Mutating a nanobody against a YceI-like protein

The target is a lipid/polyisoprenoid-binding YceI-like domain-containing protein from Acetobacteraceae.

Target sequence: MRFSLRSVFTAIALSCSVPAVASAQVVTDASQIQPGYYRVEPQHTQVSFTVLHFGFSVFEGLFSGASGVLRLDPRQPEASSLSVSVPVSSVLTTNSKLMEELKGSEWLAAGQFPKAEFVSVSVKQTGPNDALVSGNLTLHGITHPETLRVHFLGAGVNMLDKKYTVGFDATATIRRSDFGVRMFIPYVSDEVELRIAAAFERQDVAVPAGSDDR

Starting nanobody, numbered sequentially along the chain: QVQLVETGGGLVQAGGSLRLSCAASGRTFSDYTMAWFRQAPGTEREFVALIFWNGDSFYADSVKGRFVISRDNDKNMAYLQMNSLKSEDTAIYYCGATRNRDLFIIYLPDEYDYWGQGTQVTVSS

Predicted starting complex, target first:
């Protein structure tokens, strides 16, 4: 009489399938952006500028009310294109007299040149979420080549309006003398540092470059 | 409070020179930025040149290289040396004083607290 000591431990593999969380997630990898045509979202797009006053005081202002189109192709980032316009009259500073003067004939002459415009010429990817965007800036009636250093922040559905939105930061250094804005150089710096926060909303229908002028 | 009196205006031939003087009264002349403005008939008063308390100066593009602003803080005087005069320089020239420290607006007539009565400069061809 032999007792078999074979205790079969049947391990019940509990397949704990974690339910997939429905994703309203922000995508932070630029290769995962949805391709297509985008319009500027003006409430989350701003251009800040700084100059040095006497070399030791930073003076700062903002432009808003941007409009334009972005063509994104994450499979061919270099095929992407940008056309943006910013009303010069949108300028905001901490001094109301300065706001009026920046729009005046000694500075940006908004009555004669109401818009700053940037039209891309080339895009060079410099990292997974980074690019150099070279293009033509028109400011004060003069067009000059400039380069934006662009960083992708994220993309996702804006839960308030249900629109697919992409966000970027950008920087540039321009010389205002290149645009004929020479007042008080060098006591007010020739160099202008730009910091750009930009948001774009995907369109349901392709919008060719140049159809933005409605 | 500052009172300003311009002198040295007159008639001069094109290509000639003229020196304007601005005598200031008041205890705090060295605290002020001094400037020259001009006004031709039917135009607004336009900026010509300014000079800070330390002698640093700035010029309108139309006069740069031809005009020299200077000051003597011990004598409460500001000066405008005008060389290579053109018919377009014909105007009433005003001396102004301001304590404004914002270069974005310091060239505006409205930013000046004190003015002289002006001196006529007439450049004949």
């Amino acid at each position: 009489m032999r007792f078999s000591l074979r205790s079969v431990f049947t391990a019940i593999a509990l397949s704990c399938s974690v339910p997939a969380v429905a994703s309203a997630q922000v995508v932070t990898d630029a290769s995962q952006i949805q391709p297509g045509y985008y319009r500027v979202e003006p409430q989350h797009t701003q251009v800040s500028f700084t100059v040095l006053h006497f070399g030791f005081s930073v003076f700062e202002g903002l432009f808003s009310g941007a409009s334009g189109v972005l063509r994104l192709d994450p499979r061919q980032p270099e095929a992407s294109s940008l056309s943006v316009s910013v009303p010069v009259s949108s300028v905001l500073t901490t001094n109301s007299k300065l706001m009026e003067e920046l729009k005046g004939s000694e500075w940006l002459a908004a009555g004669q040149f109401p818009k700053a415009e940037f039209v891309s010429v080339s895009v060079k990817q410099t990292g997974p979420n980074d690019a150099l965007v070279s293009g033509n800036l028109t400011l004060h009636g003069i067009t000059h080549p400039e380069t934006l250093r662009v960083h992708f922040l994220g993309a996702g559905v804006n839960m308030l309006d249900k629109k697919y939105t992409v966000g970027f930061d950008a920087t540039a250094t321009i010389r205002r003398s290149d645009f004929g804005v020479r007042m008080f150089i060098p006591y007010v710096s020739d160099e202008v540092e730009l910091r750009i926060a930009a948001a774009f909303e995907r369109q349901d229908v392709a919008v060719p470059a140049g159809s933005d002028d409605r | 409070q500052v009172q300003l009196v311009e002198t040295g205006g007159g008639l001069v031939q094109a290509g000639g020179s003229l020196r304007l003087s601005c005598a200031a009264s008041g205890r705090t002349f060295s605290d002020y930025t001094m400037a020259w403005f001009r006004q031709a008939p039917g135009t607004e008063r336009e900026f010509v040149a300014l000079i800070f308390w330390n002698g640093d100066s700035f010029y309108a593009d139309s006069v740069k290289g031809r005009f020299v602003i200077s000051r003597d803080n011990d004598k409460n005087m500001a000066y405008l040396q005008m060389n290579s005069l053109k018919s377009e320089d014909t105007a009433i020239y005003y001396c102004g004083a301001t304590r404004n420290r914002d270069l974005f607006i310091i060239y505006l007539p409205d930013e000046y607290d004190y003015w002289g009565q002006g001196t006529q400069v007439t450049v004949s061809s």

All structures and effects on binding described here come from computational prediction, not from measurement.

The first round makes E111S in the nanobody's CDR3, and predicted affinity is essentially unchanged. The glutamate forms a salt bridge with target K97, which serine only grazes, and binder F104 loses contact with target V51. The salt bridge appears dispensable in this setting, and the starting design remains the parent sequence.

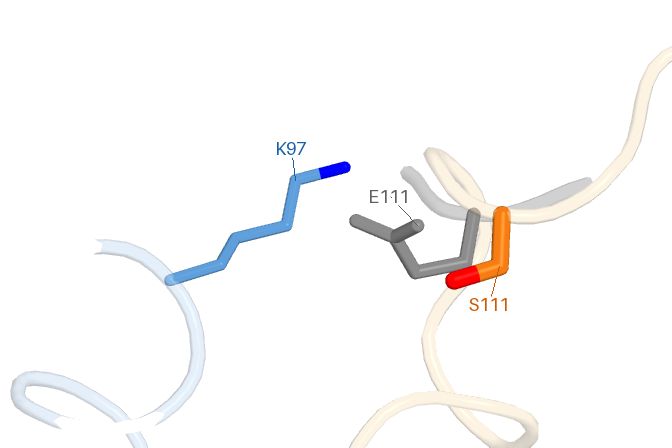
E111S beside target K97, with the old side chain in gray, the new one in orange and target residues in blue. Here and below, any dashes link polar atoms that lie close in one sampled model; the text counts only contacts that most of the models share.

Round 2 tries F52E in CDR2, which lowers predicted affinity. The phenylalanine has no consistent contact with the target, yet with glutamate the complex cannot be modelled with confidence. The contacts do not explain this, though a charge may sit poorly near target F54. F52 stays.

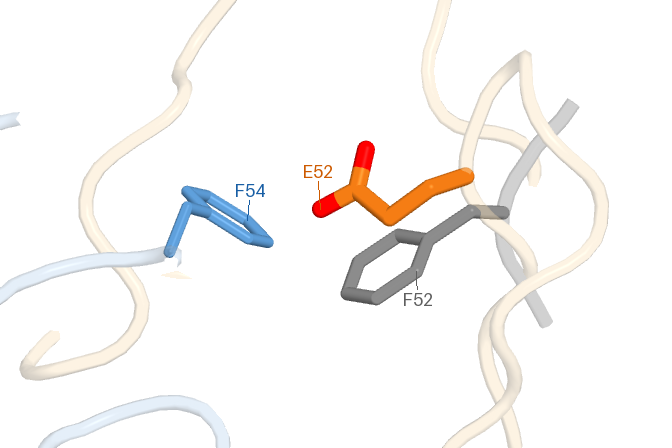
F52E and target F54.

With I105L, in CDR3, predicted affinity is much higher. Isoleucine lies against K97 and L98 on a target helix, and leucine keeps both while also reaching E101. Binder F104 meanwhile loses target L102. Leucine branches one carbon farther from the backbone, which may fit the helix better in this version of the loop. The mutant becomes the parent sequence.

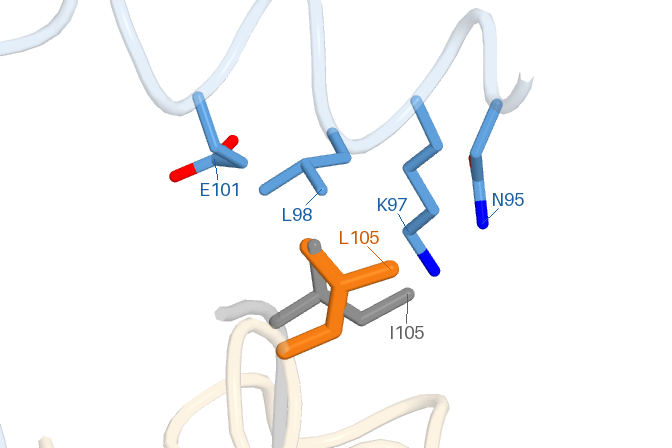
I105L with target N95, K97, L98 and E101.

Round 4 brings L108I, also in CDR3, and predicted affinity falls. Leucine touches target K97 and E101, isoleucine only E101. Binder L105 also loses E101, and the salt bridge from binder D110 to K97 breaks. Binder F58 trades target M183 for Y187, and F104 regains target L102. Branching near the backbone seems to disturb how this stretch meets the helix, so L108 is retained.

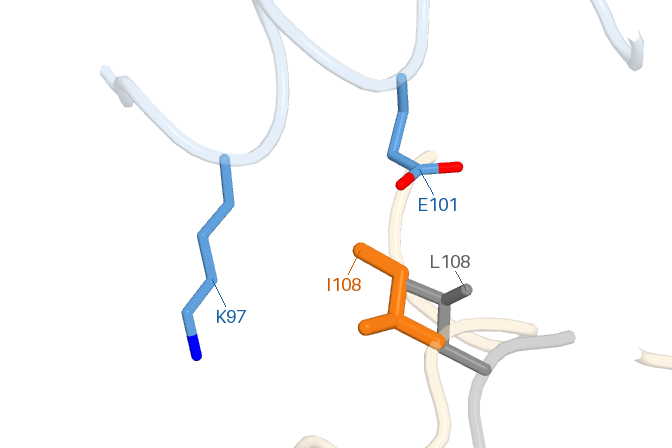
L108I with target K97 and E101.

Predicted affinity is lower for L103W. This CDR3 leucine makes a backbone hydrogen bond to target H53 and nestles among H53, F54, F184, Y187 and V188. Tryptophan gives up that bond, along with F184 and V188. New contacts elsewhere, including hydrogen bonds from binder S57 to target Y187 and binder D102 to target N95, do not compensate. The indole is probably too bulky to sit where leucine does, and the parent sequence stands.

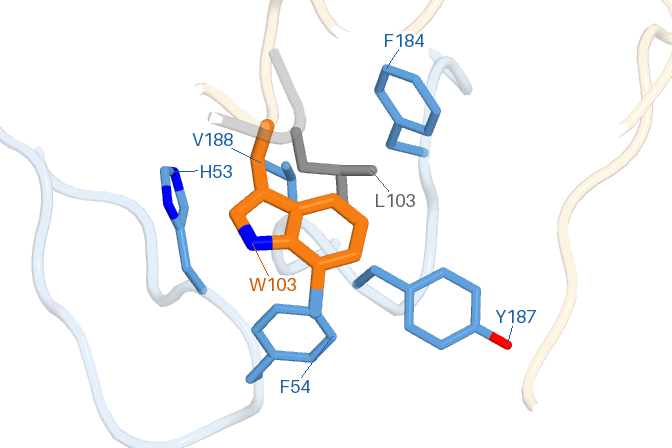
L103W among target H53, F54, F184, Y187 and V188.

Round 6 combines F58K+L105N, and predicted affinity drops sharply. In the parent sequence, F58 of CDR2 rests on target M183 and F184 while L105 covers the helix. The mutant has no reliable placement on the target. Both mutations put polar groups where hydrophobic side chains were packing, a plausible cause, but their effects cannot be separated. Neither is kept.

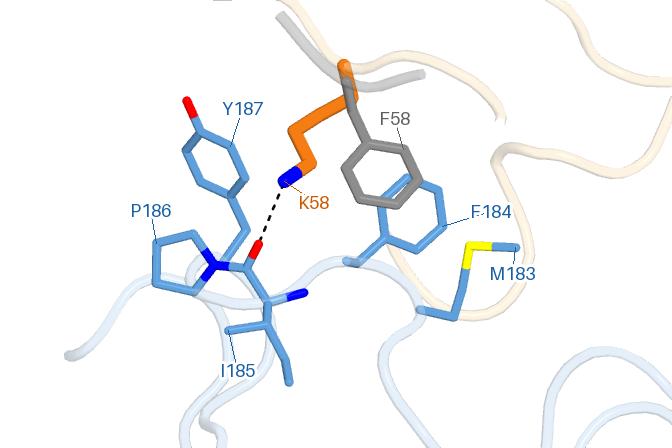
F58K with target M183, F184, I185, P186 and Y187.

Next comes D56K+F104A, with much lower predicted affinity. D56 in CDR2 touches target Y187, and F104 in CDR3 fills a largely hydrophobic site lined by target V51, H53, F59, L98, W107 and V188. Again no trustworthy complex emerges. Alanine would leave that site mostly empty, although the charge reversal at 56 may contribute too. The pair is discarded.

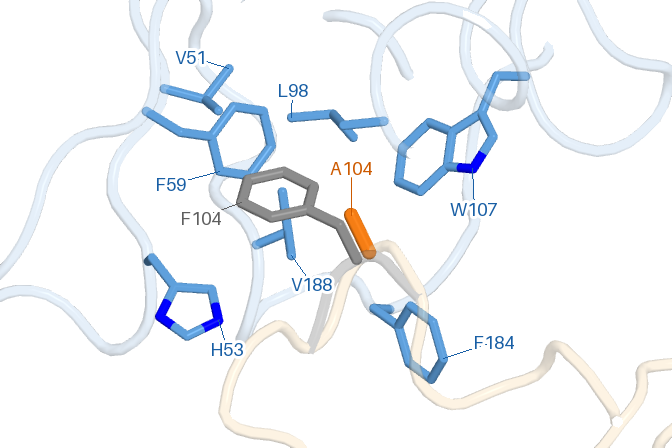
F104A with target V51, H53, F59, L98, W107, F184 and V188.

In round 8, F104Y raises predicted affinity. Tyrosine holds on to target H53, F59, L98 and V188 but not V51 or W107, and binder L103 stops packing against target H53 and F54. Over in CDR2, S57 gains a backbone hydrogen bond to target Y187, and F58 now touches that ring too. No hydrogen bond is seen for the new hydroxyl, so the benefit may come from a small resettling of the nanobody. Y104 joins L105 in the parent sequence.

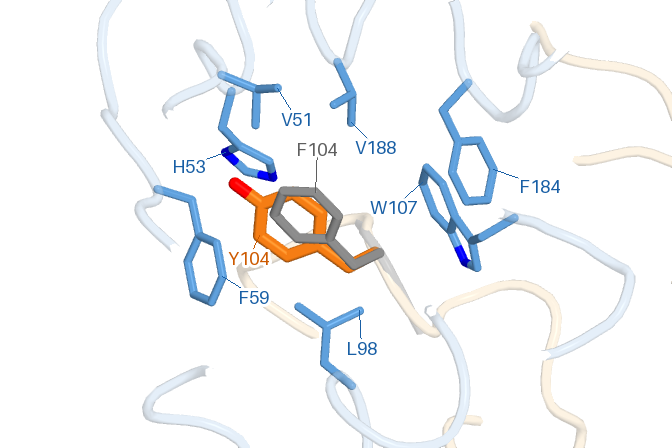
F104Y with target V51, H53, F59, L98, W107, F184 and V188.

L105I, the reversal of round 3, leaves predicted affinity about where it was. This time isoleucine reaches target E101 as well as K97 and L98, just as leucine does, and binder L103 recovers target F54. Leucine's earlier advantage thus seems to depend on context: beside Y104, either isomer can cover the helix. L105 stays.

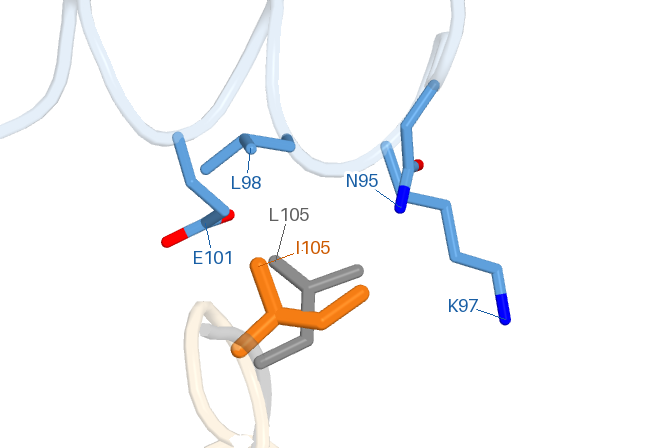
L105I with target N95, K97, L98 and E101.

Round 10 tests Y104V, and predicted affinity is far lower. Tyrosine spans target H53, F59, L98 and V188, whereas the valine mutant cannot be placed with confidence. This lone mutation suggests that hydrophobicity is not enough, and that the site needs the reach and flat face of an aromatic ring. The parent sequence keeps Y104.

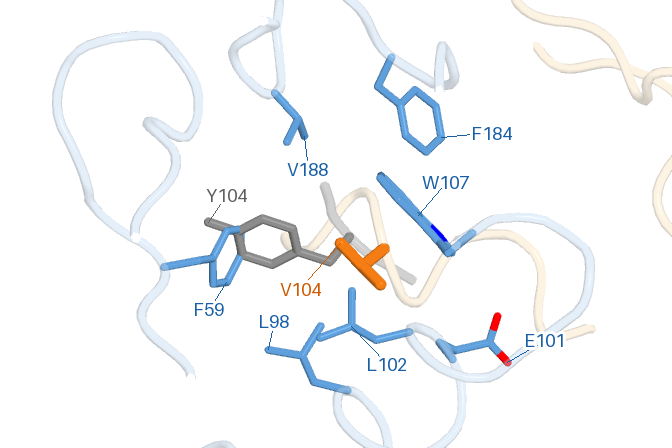
Y104V with target F59, L98, E101, L102, W107, F184 and V188.

For E111D, predicted affinity falls steeply. Glutamate pairs with target K97, and shortening it by one methylene leaves the binding mode uncertain. Loss of the salt bridge is not a sufficient explanation, since serine was tolerated in round 1, albeit in an earlier parent sequence. The contacts leave the cause open, and E111 is retained.

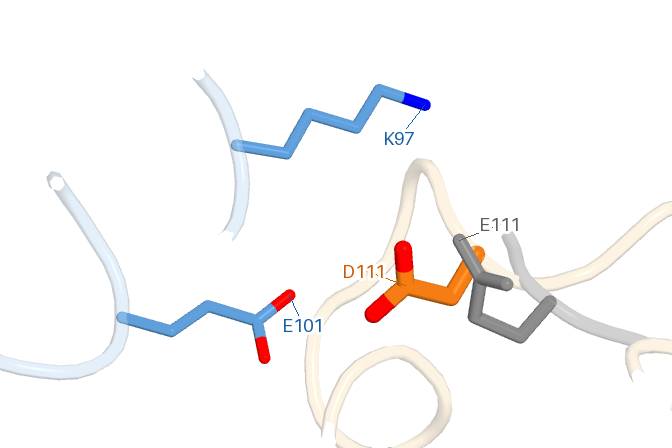
E111D with target K97 and E101.

Round 12 puts Y107M into CDR3, with little change in predicted affinity. The binder's tyrosine hydrogen-bonds to target E101 and W107. Methionine cannot replace those bonds, but it preserves the packing on target E106, W107, M183 and F184. Around it, binder D56 replaces S57 as the hydrogen-bond partner of target Y187, and the backbone of binder D61 bonds to target E106. Nonpolar bulk may supply much of what this position needs, or the new bonds may offset the losses. Y107 stays.

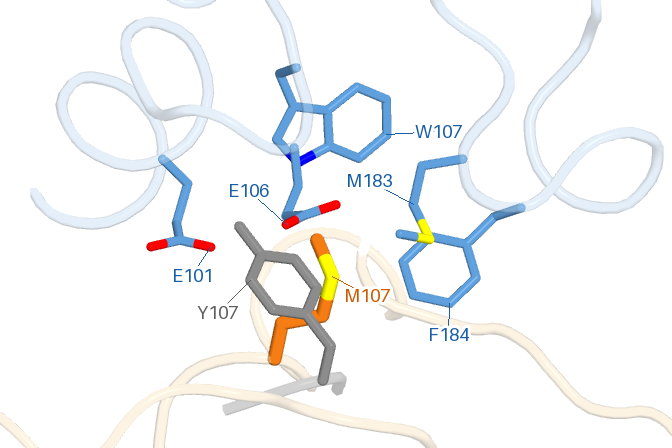
Y107M with target E101, E106, W107, M183 and F184.

S57N, in CDR2, makes no appreciable difference to predicted affinity. Both residues hydrogen-bond to target Y187 through the backbone, which presumably explains why the side chain can be swapped. The parent sequence keeps serine.

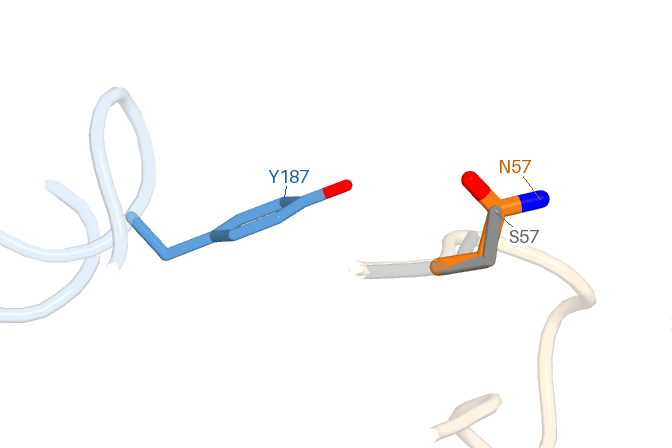
S57N and target Y187.

Round 14 pairs Y107K+D110E in CDR3, and predicted affinity is much lower. Lysine forms salt bridges with target E101 and E106 and still touches M183 and F184, but it loses target W107 altogether. At 110, the aspartate's salt bridge to target K97 dwindles to a glancing contact with glutamate. In CDR2, F58 loses target M183, and the hydrogen bond to target Y187 again passes from S57 to D56. The new ion pairs may not repay the cost of partly burying a charge, but either mutation could be responsible. Neither is carried forward.

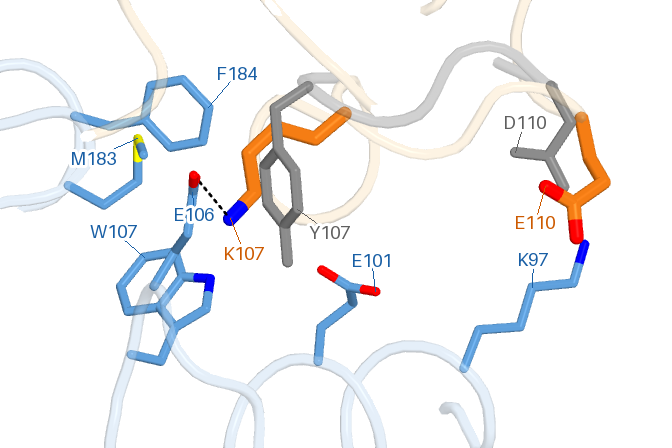
Y107K+D110E with target K97, E101, E106, W107, M183 and F184.

With F58L, predicted affinity goes down. Phenylalanine lies across target M183, F184 and Y187, and the smaller leucine misses M183. Binder F52 and D56 also lose Y187, as does the S57 backbone hydrogen bond. The ring seems to help seat CDR2 as a whole against this target loop, and F58 is kept.

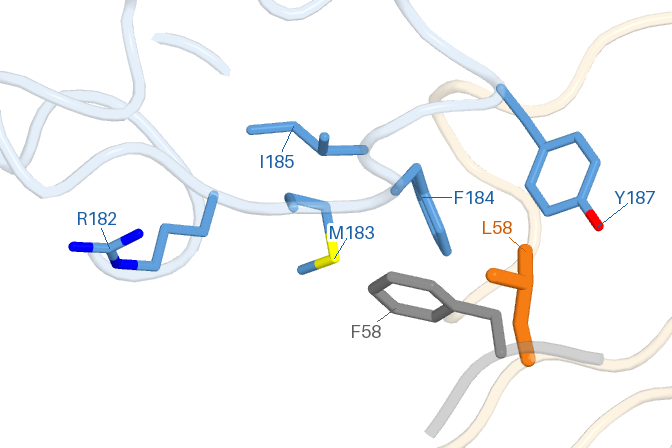
F58L with target R182, M183, F184, I185 and Y187.

Round 16 introduces F52M+D56N in CDR2, and predicted affinity is higher. By now binder F52 touches target F54 and Y187, and methionine does the same, while asparagine keeps the aspartate's contact with Y187. The differences appear in CDR3, where D102 gains target H53 and L103 trades target V188 for F54. A flexible nonpolar chain and a neutral amide may suit this aromatic surface, but neither mutation is tested alone. The pair enters the parent sequence.

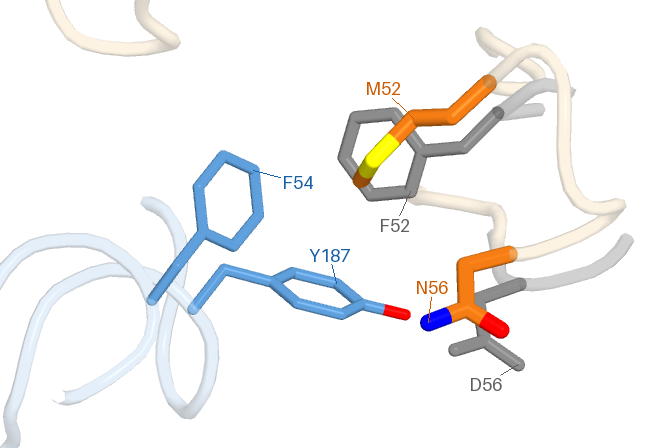
F52M+D56N with target F54 and Y187.

The best design is therefore F52M+D56N+F104Y+I105L, with a confidently modelled interface and much higher predicted affinity than the starting nanobody.

Final sequence: QVQLVETGGGLVQAGGSLRLSCAASGRTFSDYTMAWFRQAPGTEREFVALIMWNGNSFYADSVKGRFVISRDNDKNMAYLQMNSLKSEDTAIYYCGATRNRDLYLIYLPDEYDYWGQGTQVTVSS

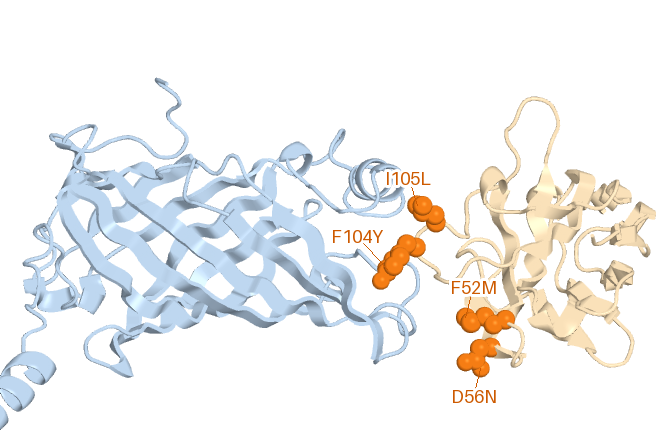
The whole final complex, with the target in pale blue, the nanobody in pale orange and the side chains that differ from the start as orange spheres.

Against this target, the predictions favor a hydrophobic CDR3 centred on an aromatic residue at 104, preferably tyrosine, facing target H53, F59, L98 and V188. Next to it they favor leucine at 103, with its backbone bonded to target H53. Leucines at 105 and 108 cover the target's K97–E101 helix, and isoleucine serves at 105 once Y104 is present. Position 107 takes tyrosine or methionine against target E106, M183 and F184, and binder D110 and E111 are best left as they are, paired with target K97.

In CDR2, the predictions favor phenylalanine at 58 against target M183, F184 and Y187, and methionine at 52 together with asparagine at 56, while 57 accepts serine or asparagine. They disfavor valine at 104, tryptophan at 103, isoleucine at 108, leucine at 58, glutamate at 52 and aspartate at 111. Lysine at 56, 58 or 107 also looks unpromising, as do alanine at 104, asparagine at 105 and glutamate at 110, though each of these appears only in a double mutant.